# Fitting a nanobody to a YqcC-like domain

How could a nanobody's loops cover a greasy patch of helices while also satisfying the charges and exposed backbone around it? That was the problem posed by this YqcC-like domain-containing protein from Saccharophagus degradans. Every structure here was modeled, so every effect on binding is a prediction, with nothing measured.

Target: MDLRANQLLSLLMDLEMHLRSASLWQAQLPSQAALASTQPFCVDTLEFQQWLQFVFIPRLRVLAETGQPLPLLCNVAPMVSDGDVFTGVNARAEIVHTLEQIDALISN

Starting nanobody: QVQLVESGGALVQPGGSLRLSCAASGFKYPILFLRWYRQAPGKEREWVAGMIALDGGTSYEDSVKGRFTISRDDARNTVYLQMNSLKPEDTAVYYCNVKSLRNYWGQGTQVTVSS

Here is the predicted structure of the unmutated complex.
């Protein structure tokens, strides 16, 4: 757990860096409906990069920083490697590679 | 092809309980959110409960907090909604929703709470 936690935190930093390099990191929060635990999950338009920035990265970071169990399975890289998501985006290959490393780390 | 099939809807008396099931199949891409919605006659569809697939974190609409529980069984690819202390205002068609590459919806299952 501890060894995986440090590796995970490093990979999450790499992912953020690549998302920023690709101009997929935004300064403004999504609508409150998409984020708030007390708001409905009724927003159909949360884009995958927003999910990475506002759900995936922060939730995994908290788990790693607080020593809590990581998810048993993670298989997120196919969302990008399918070829439709982030098509033509700078640093797409780096994003896919980093997500593959995160998937492998969590699922092993 | 993706399929979501709800079941478990019934007529129950106030104070009763029901468990709804949503059998999921055919997903090729990661699931991001698992949700239940409901729609009463003449009303807009409203969100009831949700789960973040990554870590199982749950959230609920205020009027169902403490009465409804969303859960899942990964081995059976099934999402559940346990509904306790049912009230007449819970009468609605309940829909399963799964967000993956897109939003997928089930056909709905009718819950009626009446004396």
């Amino acid at each position: 757990m501890d060894l995986r936690a440090n590796q995970l935190l490093s990979l999450l930093m790499d992912l953020e860096m690549h998302l920023r390099s690709a101009s997929l990191w935004q300064a403004q929060l999504p609508s409150q409906a998409a984020l708030a635990s007390t708001q409905p999950f009724c927003v159909d338009t949360l884009e995958f990069q927003q999910w990475l920035q506002f759900v995936f990265i922060p939730r995994l970071r908290v788990l790693a920083e607080t020593g809590q169990p990581l998810p048993l399975l993670c298989n997120v890289a196919p969302m990008v490697s399918d070829g439709d998501v982030f098509t033509g985006v700078n640093a797409r290959a780096e994003i896919v590679h980093t997500l593959e490393q995160i998937d492998a780390l969590i699922s092993n | 092809q993706v399929q979501l099939v709800e079941s478990g809807g019934a007529l129950v008396q106030p104070g009763g309980s029901l468990r709804l099931s949503c059998a999921a199949s055919g997903f090729k891409y990661p699931i991001l959110f698992l949700r239940w919605y409901r729609q009463a006659p003449g009303k807009e569809r409203e969100w009831v409960a949700g789960m973040i697939a990554l870590d199982g974190g749950t959230s609920y609409e205020d009027s169902v907090k403490g009465r409804f529980t969303i859960s899942r069984d990964d081995a059976r690819n099934t999402v559940y909604l346990q509904m306790n202390s049912l009230k007449p205002e819970d009468t609605a068609v309940y829909y399963c929703n799964v967000k993956s590459l897109r939003n997928y919806w089930g056909q709905g299952t009718q819950v009626t709470v009446s004396s």

Numbering runs sequentially along each chain, without an antibody scheme. Initially, the binder's CDR1 lay across target Phe41, Trp51 and Met79, while CDR2 reached target Phe56 and Arg59. Each trial mutated the parent sequence, meaning the best binder up to that point.

## Trial 1: p.Pro30Ile and p.Thr58Ile

When the binder underwent p.Pro30Ile and p.Thr58Ile, its complex was predicted to form more readily. In CDR1, isoleucine covered target Asn75, Val76 and Met79 just as proline had, and CDR2 position 58 made no lasting contact either way. The contacts left the gain unexplained, but both mutations entered the parent sequence.

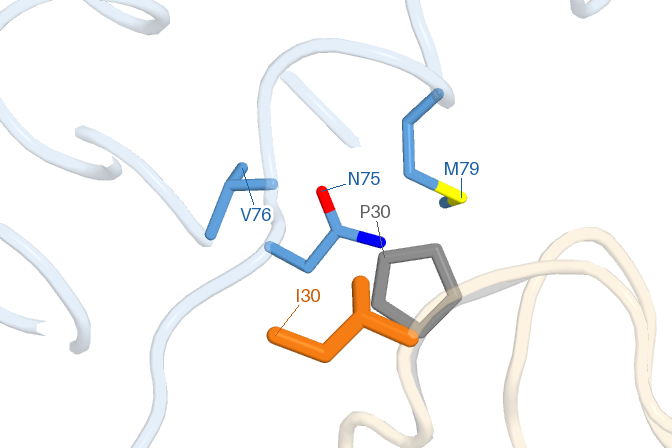
p.Pro30Ile beside target Asn75, Val76 and Met79, with the old side chain gray, the new one orange and target residues blue. Only one of the repeated predictions is pictured each time, with dashes for its possible hydrogen bonds; the discussion ignores those that don't recur across predictions.

## Trial 2: p.Ile30Pro and p.Gly57Ala

Upon p.Ile30Pro and p.Gly57Ala, the modeled complex formed far less readily. Position 30 kept its partners, and alanine, like glycine, only grazed target Arg59. CDR2 may have needed glycine's backbone freedom, though the contacts offered no explanation.

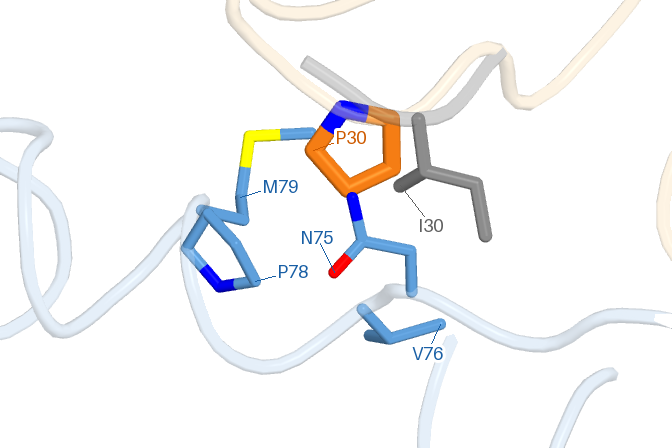
p.Ile30Pro beside target Asn75, Val76, Pro78 and Met79.

## Trial 3: p.Tyr29Val and p.Ser59Thr

Introducing p.Tyr29Val and p.Ser59Thr gave a steep decline in predicted binding, with no reliable pose. Binder Tyr29 had lain against target Pro78, Met79, Asp82 and Gly83, hydrogen-bonding to the Asp82 backbone. Valine probably could not span that surface. Threonine might also have disturbed the bond from CDR2's Ser59 to the target's Thr38 backbone.

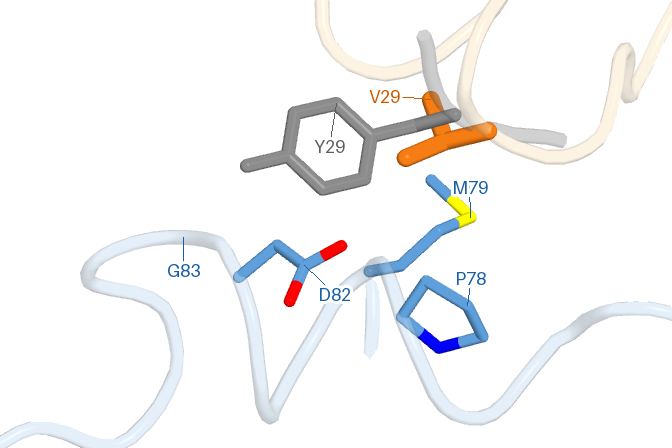
p.Tyr29Val beside target Pro78, Met79, Asp82 and Gly83.

## Trial 4: p.Ile30Leu and p.Ile52Thr

Together, p.Ile30Leu and p.Ile52Thr seemed to hurt predicted binding badly, leaving the pose uncertain. Leucine changed the branching beside target Val76 and Met79. Threonine brought a hydroxyl where CDR2's Ile52 had met target Val55 and Arg59, plausibly a poor trade for nonpolar packing.

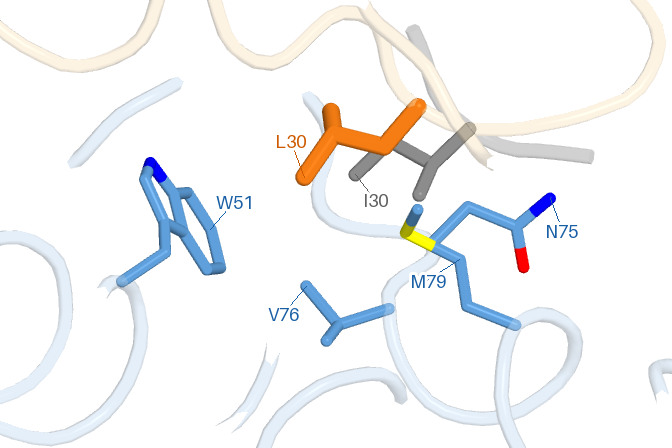
p.Ile30Leu beside target Trp51, Asn75, Val76 and Met79.

## Trial 5: p.Tyr29Lys and p.Asp55Thr

The binder with p.Tyr29Lys and p.Asp55Thr was a much weaker predicted hit than the parent sequence and could not be placed confidently. Lysine might have complemented target Asp82, but it lacked tyrosine's flat ring. Threonine removed the charge behind CDR2's salt bridge to target Arg59. Either loss could have mattered.

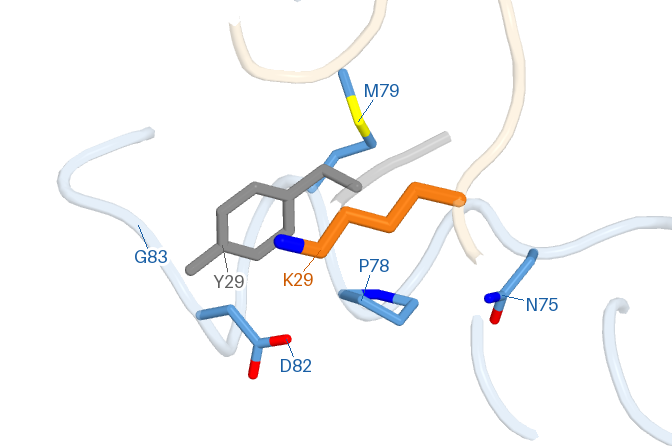
p.Tyr29Lys beside target Asn75, Pro78, Met79, Asp82 and Gly83.

## Trial 6: p.Tyr29Ser, p.Leu32Phe and p.Phe33Ser

With p.Tyr29Ser, p.Leu32Phe and p.Phe33Ser in place, predicted binding fell sharply and no dependable pose emerged. The serines removed CDR1 rings that had covered target Pro78 and Met79 (Tyr29) and target Phe41 and Trp51 (Phe33). Phenylalanine may also have crowded the spot where Leu32 met target Phe48 and Trp51.

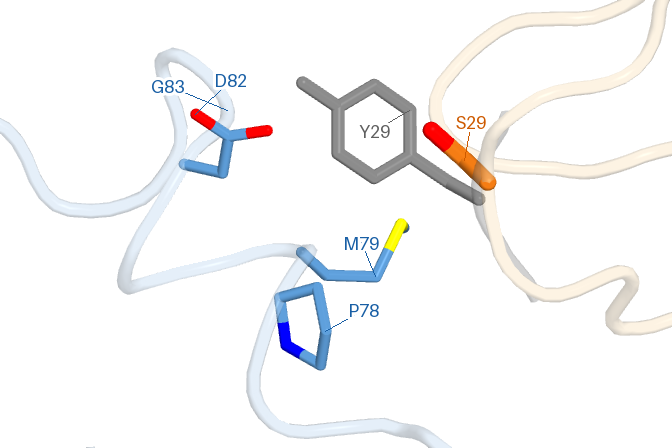
p.Tyr29Ser, overlaid on the parent pose, beside target Pro78, Met79, Asp82 and Gly83.

## Trial 7: p.Leu54Phe and p.Ser59Gly

Given p.Leu54Phe and p.Ser59Gly, the binder was expected to form its complex more readily. CDR2's Leu54 had touched target Phe56 and Leu60. Phenylalanine added target Trp51, Arg59 and Pro71, suggesting a better-filled hydrophobic pocket.

Glycine gave up the bond to target Thr38, yet binder Arg35 gained one to the target's Val43 backbone, and framework Tyr37 and Trp47 reached target Asp44 and Cys42, respectively. Both mutations were kept, their contributions unresolved.

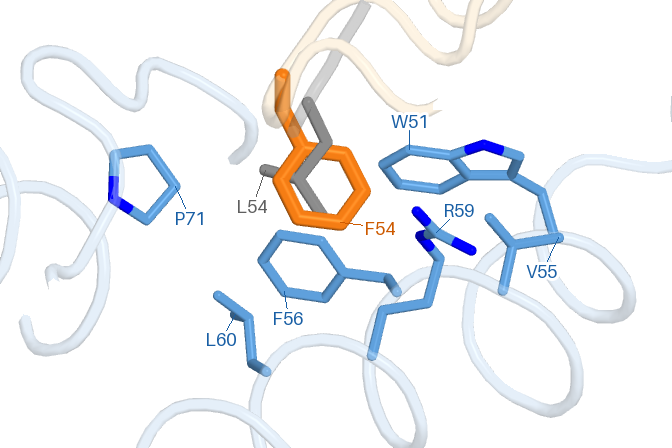
p.Leu54Phe beside target Trp51, Val55, Phe56, Arg59, Leu60 and Pro71.

## Trial 8: p.Phe33Leu, p.Ile58Asn and p.Asn103Ser

After p.Phe33Leu, p.Ile58Asn and p.Asn103Ser, the computed complex formed less readily. Binder Phe33 had nestled among target Pro40, Phe41, Leu46 and Trp51, a cluster that the smaller leucine merely brushed. Serine lost the hydrogen bond from CDR3's Asn103 to the target's Asp44 backbone. Position 58 remained marginal, and binder Ile52's new contact with target Pro40 apparently did not compensate.

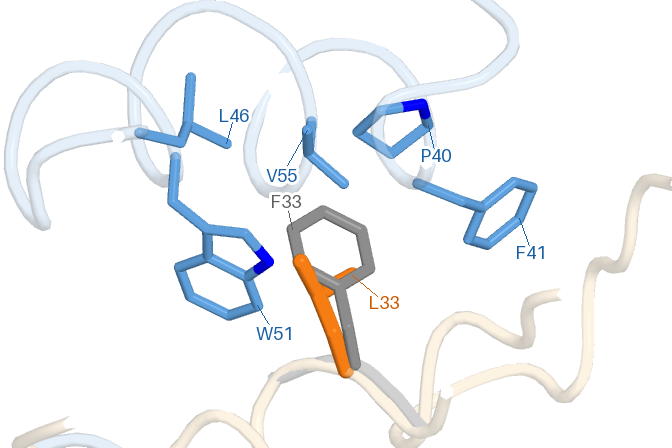
p.Phe33Leu beside target Pro40, Phe41, Leu46, Trp51 and Val55.

## Trial 9: p.Phe33Gly and p.Ile52Val

Bringing in p.Phe33Gly and p.Ile52Val produced a large decline in predicted binding. Glycine vacated the aromatic cluster, and valine held target Phe41 but lost Val55 and Arg59. Binder Arg35 traded its bonds to the target backbone for a salt bridge with target Asp44. The missing ring was a likely, though unproven, cause.

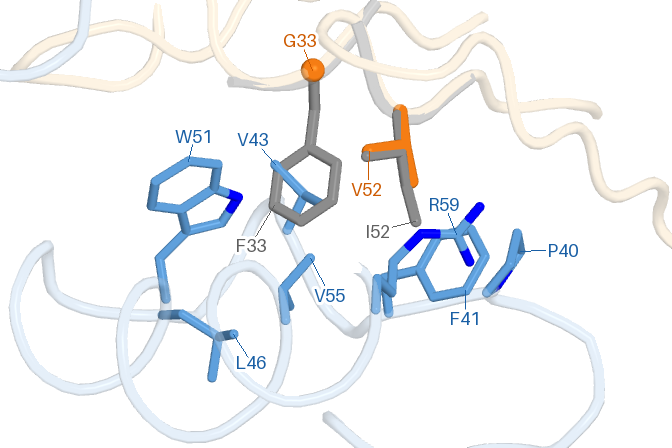
p.Ile52Val and p.Phe33Gly near target Phe41, Leu46, Trp51, Val55 and Arg59.

## Trial 10: p.Arg35Gln and p.Ser100Ile

The pair p.Arg35Gln and p.Ser100Ile appeared very harmful to predicted binding and yielded no trustworthy pose. CDR1's Arg35 had hydrogen-bonded to the backbone of target Phe41 and Val43, perhaps beyond glutamine's reach. Isoleucine added bulk in CDR3, where serine had only skimmed target Met79.

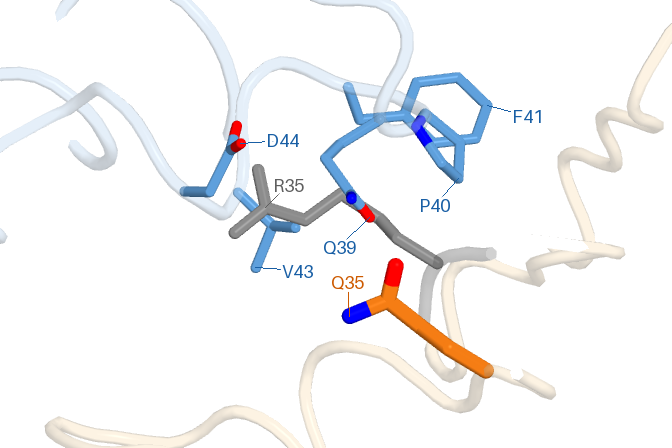
p.Arg35Gln beside target Gln39, Pro40, Phe41, Val43 and Asp44.

## Trial 11: p.Tyr29Phe and p.Ile30Pro

Carrying p.Tyr29Phe and p.Ile30Pro, the binder was a weaker predicted hit than the parent sequence. Without a hydroxyl, position 29 lost its bond to the target's Asp82 backbone, and it also left target Pro78 and Met79. Proline kept isoleucine's partners and added Pro78, which cast more suspicion on the phenylalanine.

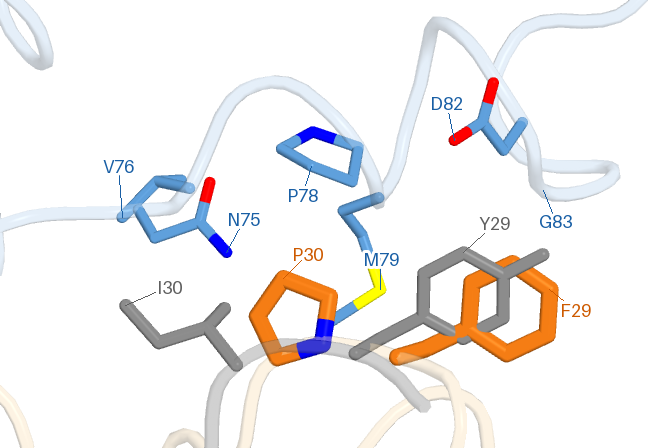
p.Tyr29Phe and p.Ile30Pro near target Asn75, Val76, Pro78, Met79, Asp82 and Gly83.

## Trial 12: p.Ile30Pro, p.Ile52Val and p.Ala53Tyr

With p.Ile30Pro, p.Ile52Val and p.Ala53Tyr installed, predicted binding rose, and all three joined the parent sequence. Proline again added target Pro78, valine kept target Phe41, Val55 and Arg59, and CDR2 position 53 still had no persistent partner. Binder Tyr29 left target Pro78 and Met79, and binder Phe54 left target Arg59.

The contacts did not clearly explain the gain. Pro30 and Val52 had both appeared in poorer variants, so their company evidently mattered.

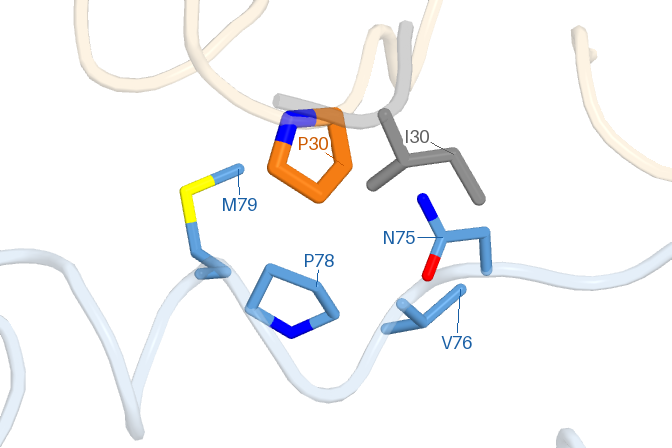
p.Ile30Pro against target Asn75, Val76, Pro78 and Met79.

## Trial 13: p.Leu32Met, p.Gly50Lys and p.Ser100Lys

Once the binder took on p.Leu32Met, p.Gly50Lys and p.Ser100Lys, its complex was predicted to form far less readily, with no convincing pose. Flexible methionine replaced a leucine seated against target Phe48, Trp51 and Met79. The lysines put long, charged chains where small residues had grazed target Phe41 and Met79, probably an awkward match for those greasy surfaces.

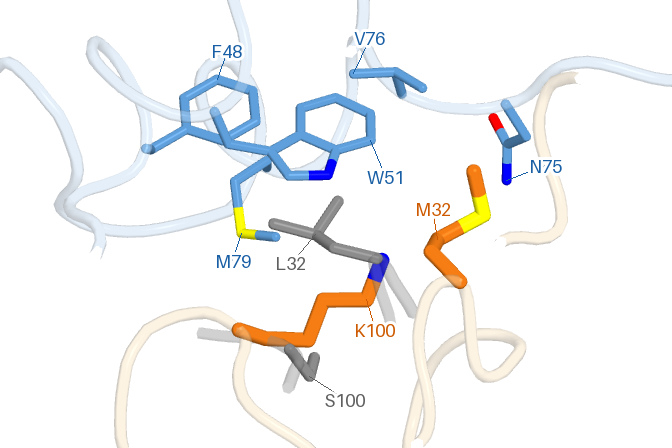
p.Leu32Met and p.Ser100Lys, overlaid on the parent pose, near target Phe48, Trp51, Asn75, Val76 and Met79.

## Trial 14: p.Tyr29Phe and p.Phe54Leu

Following p.Tyr29Phe and p.Phe54Leu, the modeled complex formed less readily. Position 29 still touched target Asp82 and Gly83. Leucine kept target Phe56, Leu60 and Pro71 but exchanged Trp51 for Cys74. That fitted a preference for a ring at position 54, although the missing tyrosine hydroxyl might also have contributed.

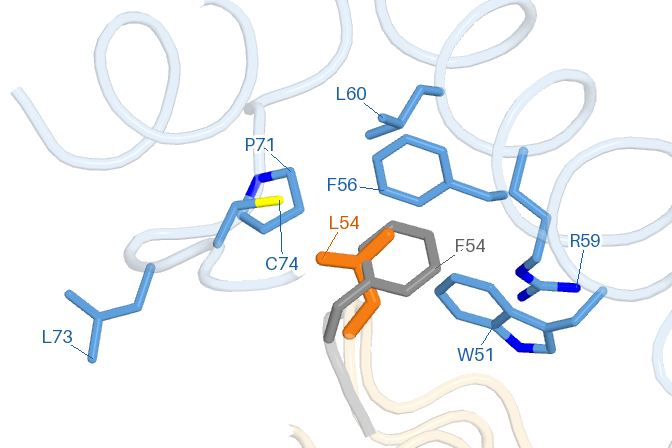
p.Phe54Leu beside target Trp51, Phe56, Arg59, Leu60, Pro71, Leu73 and Cys74.

## Trial 15: p.Phe33Leu, p.Arg35Tyr and p.Phe54Thr

Combining p.Phe33Leu, p.Arg35Tyr and p.Phe54Thr brought a severe decline in predicted binding and no credible pose. Both rings that had flanked target Trp51 were gone, as was the arginine that had bonded to the target's Phe41 and Val43 backbone. The losses probably compounded.

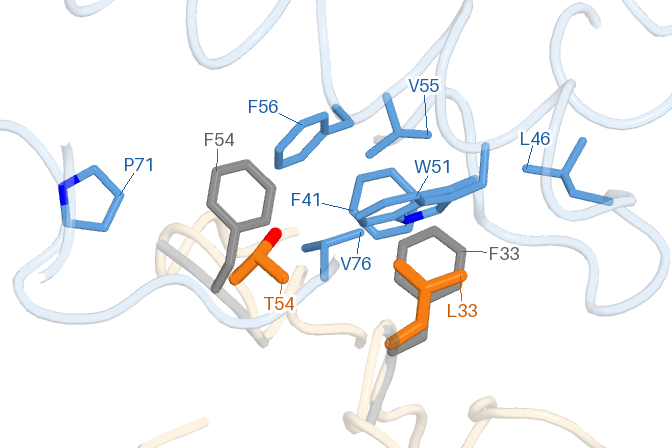
p.Phe54Thr and p.Phe33Leu near target Phe41, Leu46, Trp51, Val55, Phe56 and Pro71.

## Trial 16: p.Tyr29Trp, p.Asp55Glu and p.Leu101Gly

The set p.Tyr29Trp, p.Asp55Glu and p.Leu101Gly looked highly damaging to predicted binding, and the pose shifted. Glutamate preserved the salt bridge to target Arg59 and reached target Pro71. However, tryptophan left target Asp82 and Gly83, and glycine surrendered CDR3's packing on target Met79. Binder Pro30 slid off target Val76, Pro78 and Met79, a loss that binder Lys28's new contacts apparently could not offset.

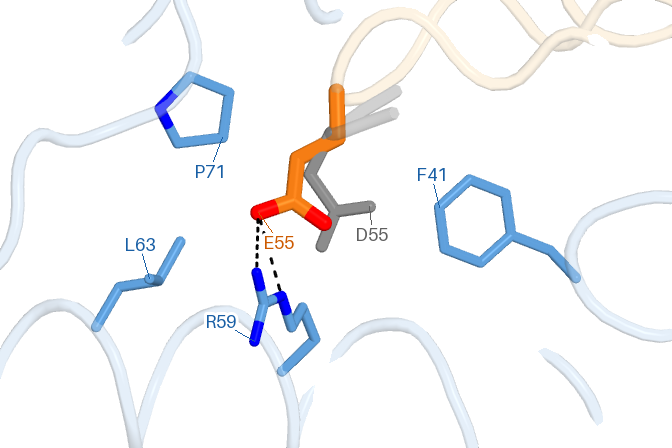
p.Asp55Glu beside target Phe41, Arg59, Leu63 and Pro71.

## Trial 17: p.Pro30Tyr and p.Gly50Leu

The binder bearing p.Pro30Tyr and p.Gly50Leu was a weaker predicted hit than the parent sequence. Tyrosine lost target Pro78 but reached Cys74 and hydrogen-bonded to the Leu73 backbone, while binder Tyr29 regained its earlier contacts. Leucine only brushed target Val43. Binder Trp47 and Val52 lost target Phe41, and binder Phe33 lost target Val55, so the added bulk may have loosened the central packing.

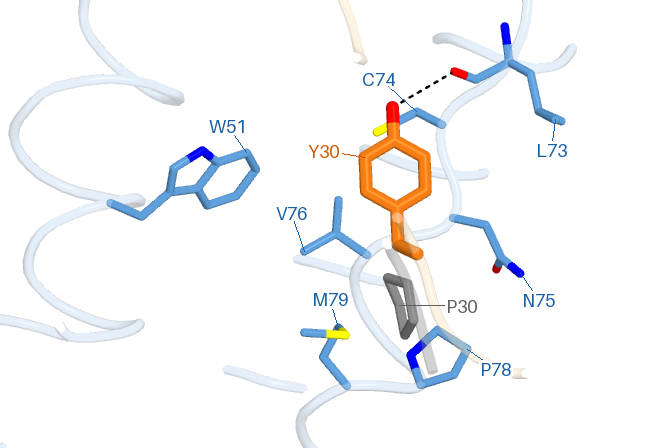
p.Pro30Tyr beside target Trp51, Leu73, Cys74, Asn75, Val76, Pro78 and Met79.

## What the predictions favored

The best design came from trial 12: QVQLVESGGALVQPGGSLRLSCAASGFKYPILFLRWYRQAPGKEREWVAGMVYFDGGIGYEDSVKGRFTISRDDARNTVYLQMNSLKPEDTAVYYCNVKSLRNYWGQGTQVTVSS

It carried p.Ile52Val, p.Ala53Tyr, p.Leu54Phe, p.Thr58Ile and p.Ser59Gly, with Pro30 restored. Its predicted binding was far better than the starting nanobody's, and its interface was modeled confidently.

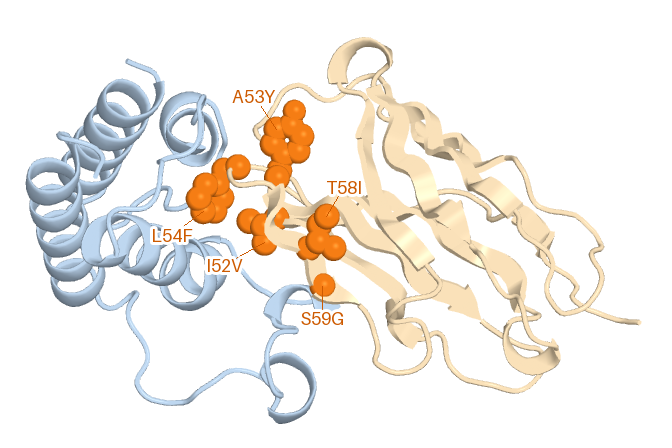
The final complex, with the target pale blue, the binder pale orange and side chains differing from the start as orange spheres.

No mutation was tested alone, so these preferences remained inferences. The predictions favored a hydrophobic center, with binder Phe33 and Phe54 flanking target Trp51, Leu32 against target Phe48, and valine or isoleucine at position 52 against target Val55. Around target Met79 and Asp82, they favored binder Tyr29, Leu101, and proline or isoleucine at position 30.

At the rim, they favored binder Arg35 and Asn103 bonding to the target backbone, and an acid at position 55 facing target Arg59. The final model also had framework Trp47 on target Phe41, and Tyr37 and Arg45 engaging target Asp44.

The changes to avoid, according to the predictions, were shrinking the central rings, replacing binder Tyr29 or Arg35, and enlarging binder Gly50, Gly57 or Ser100.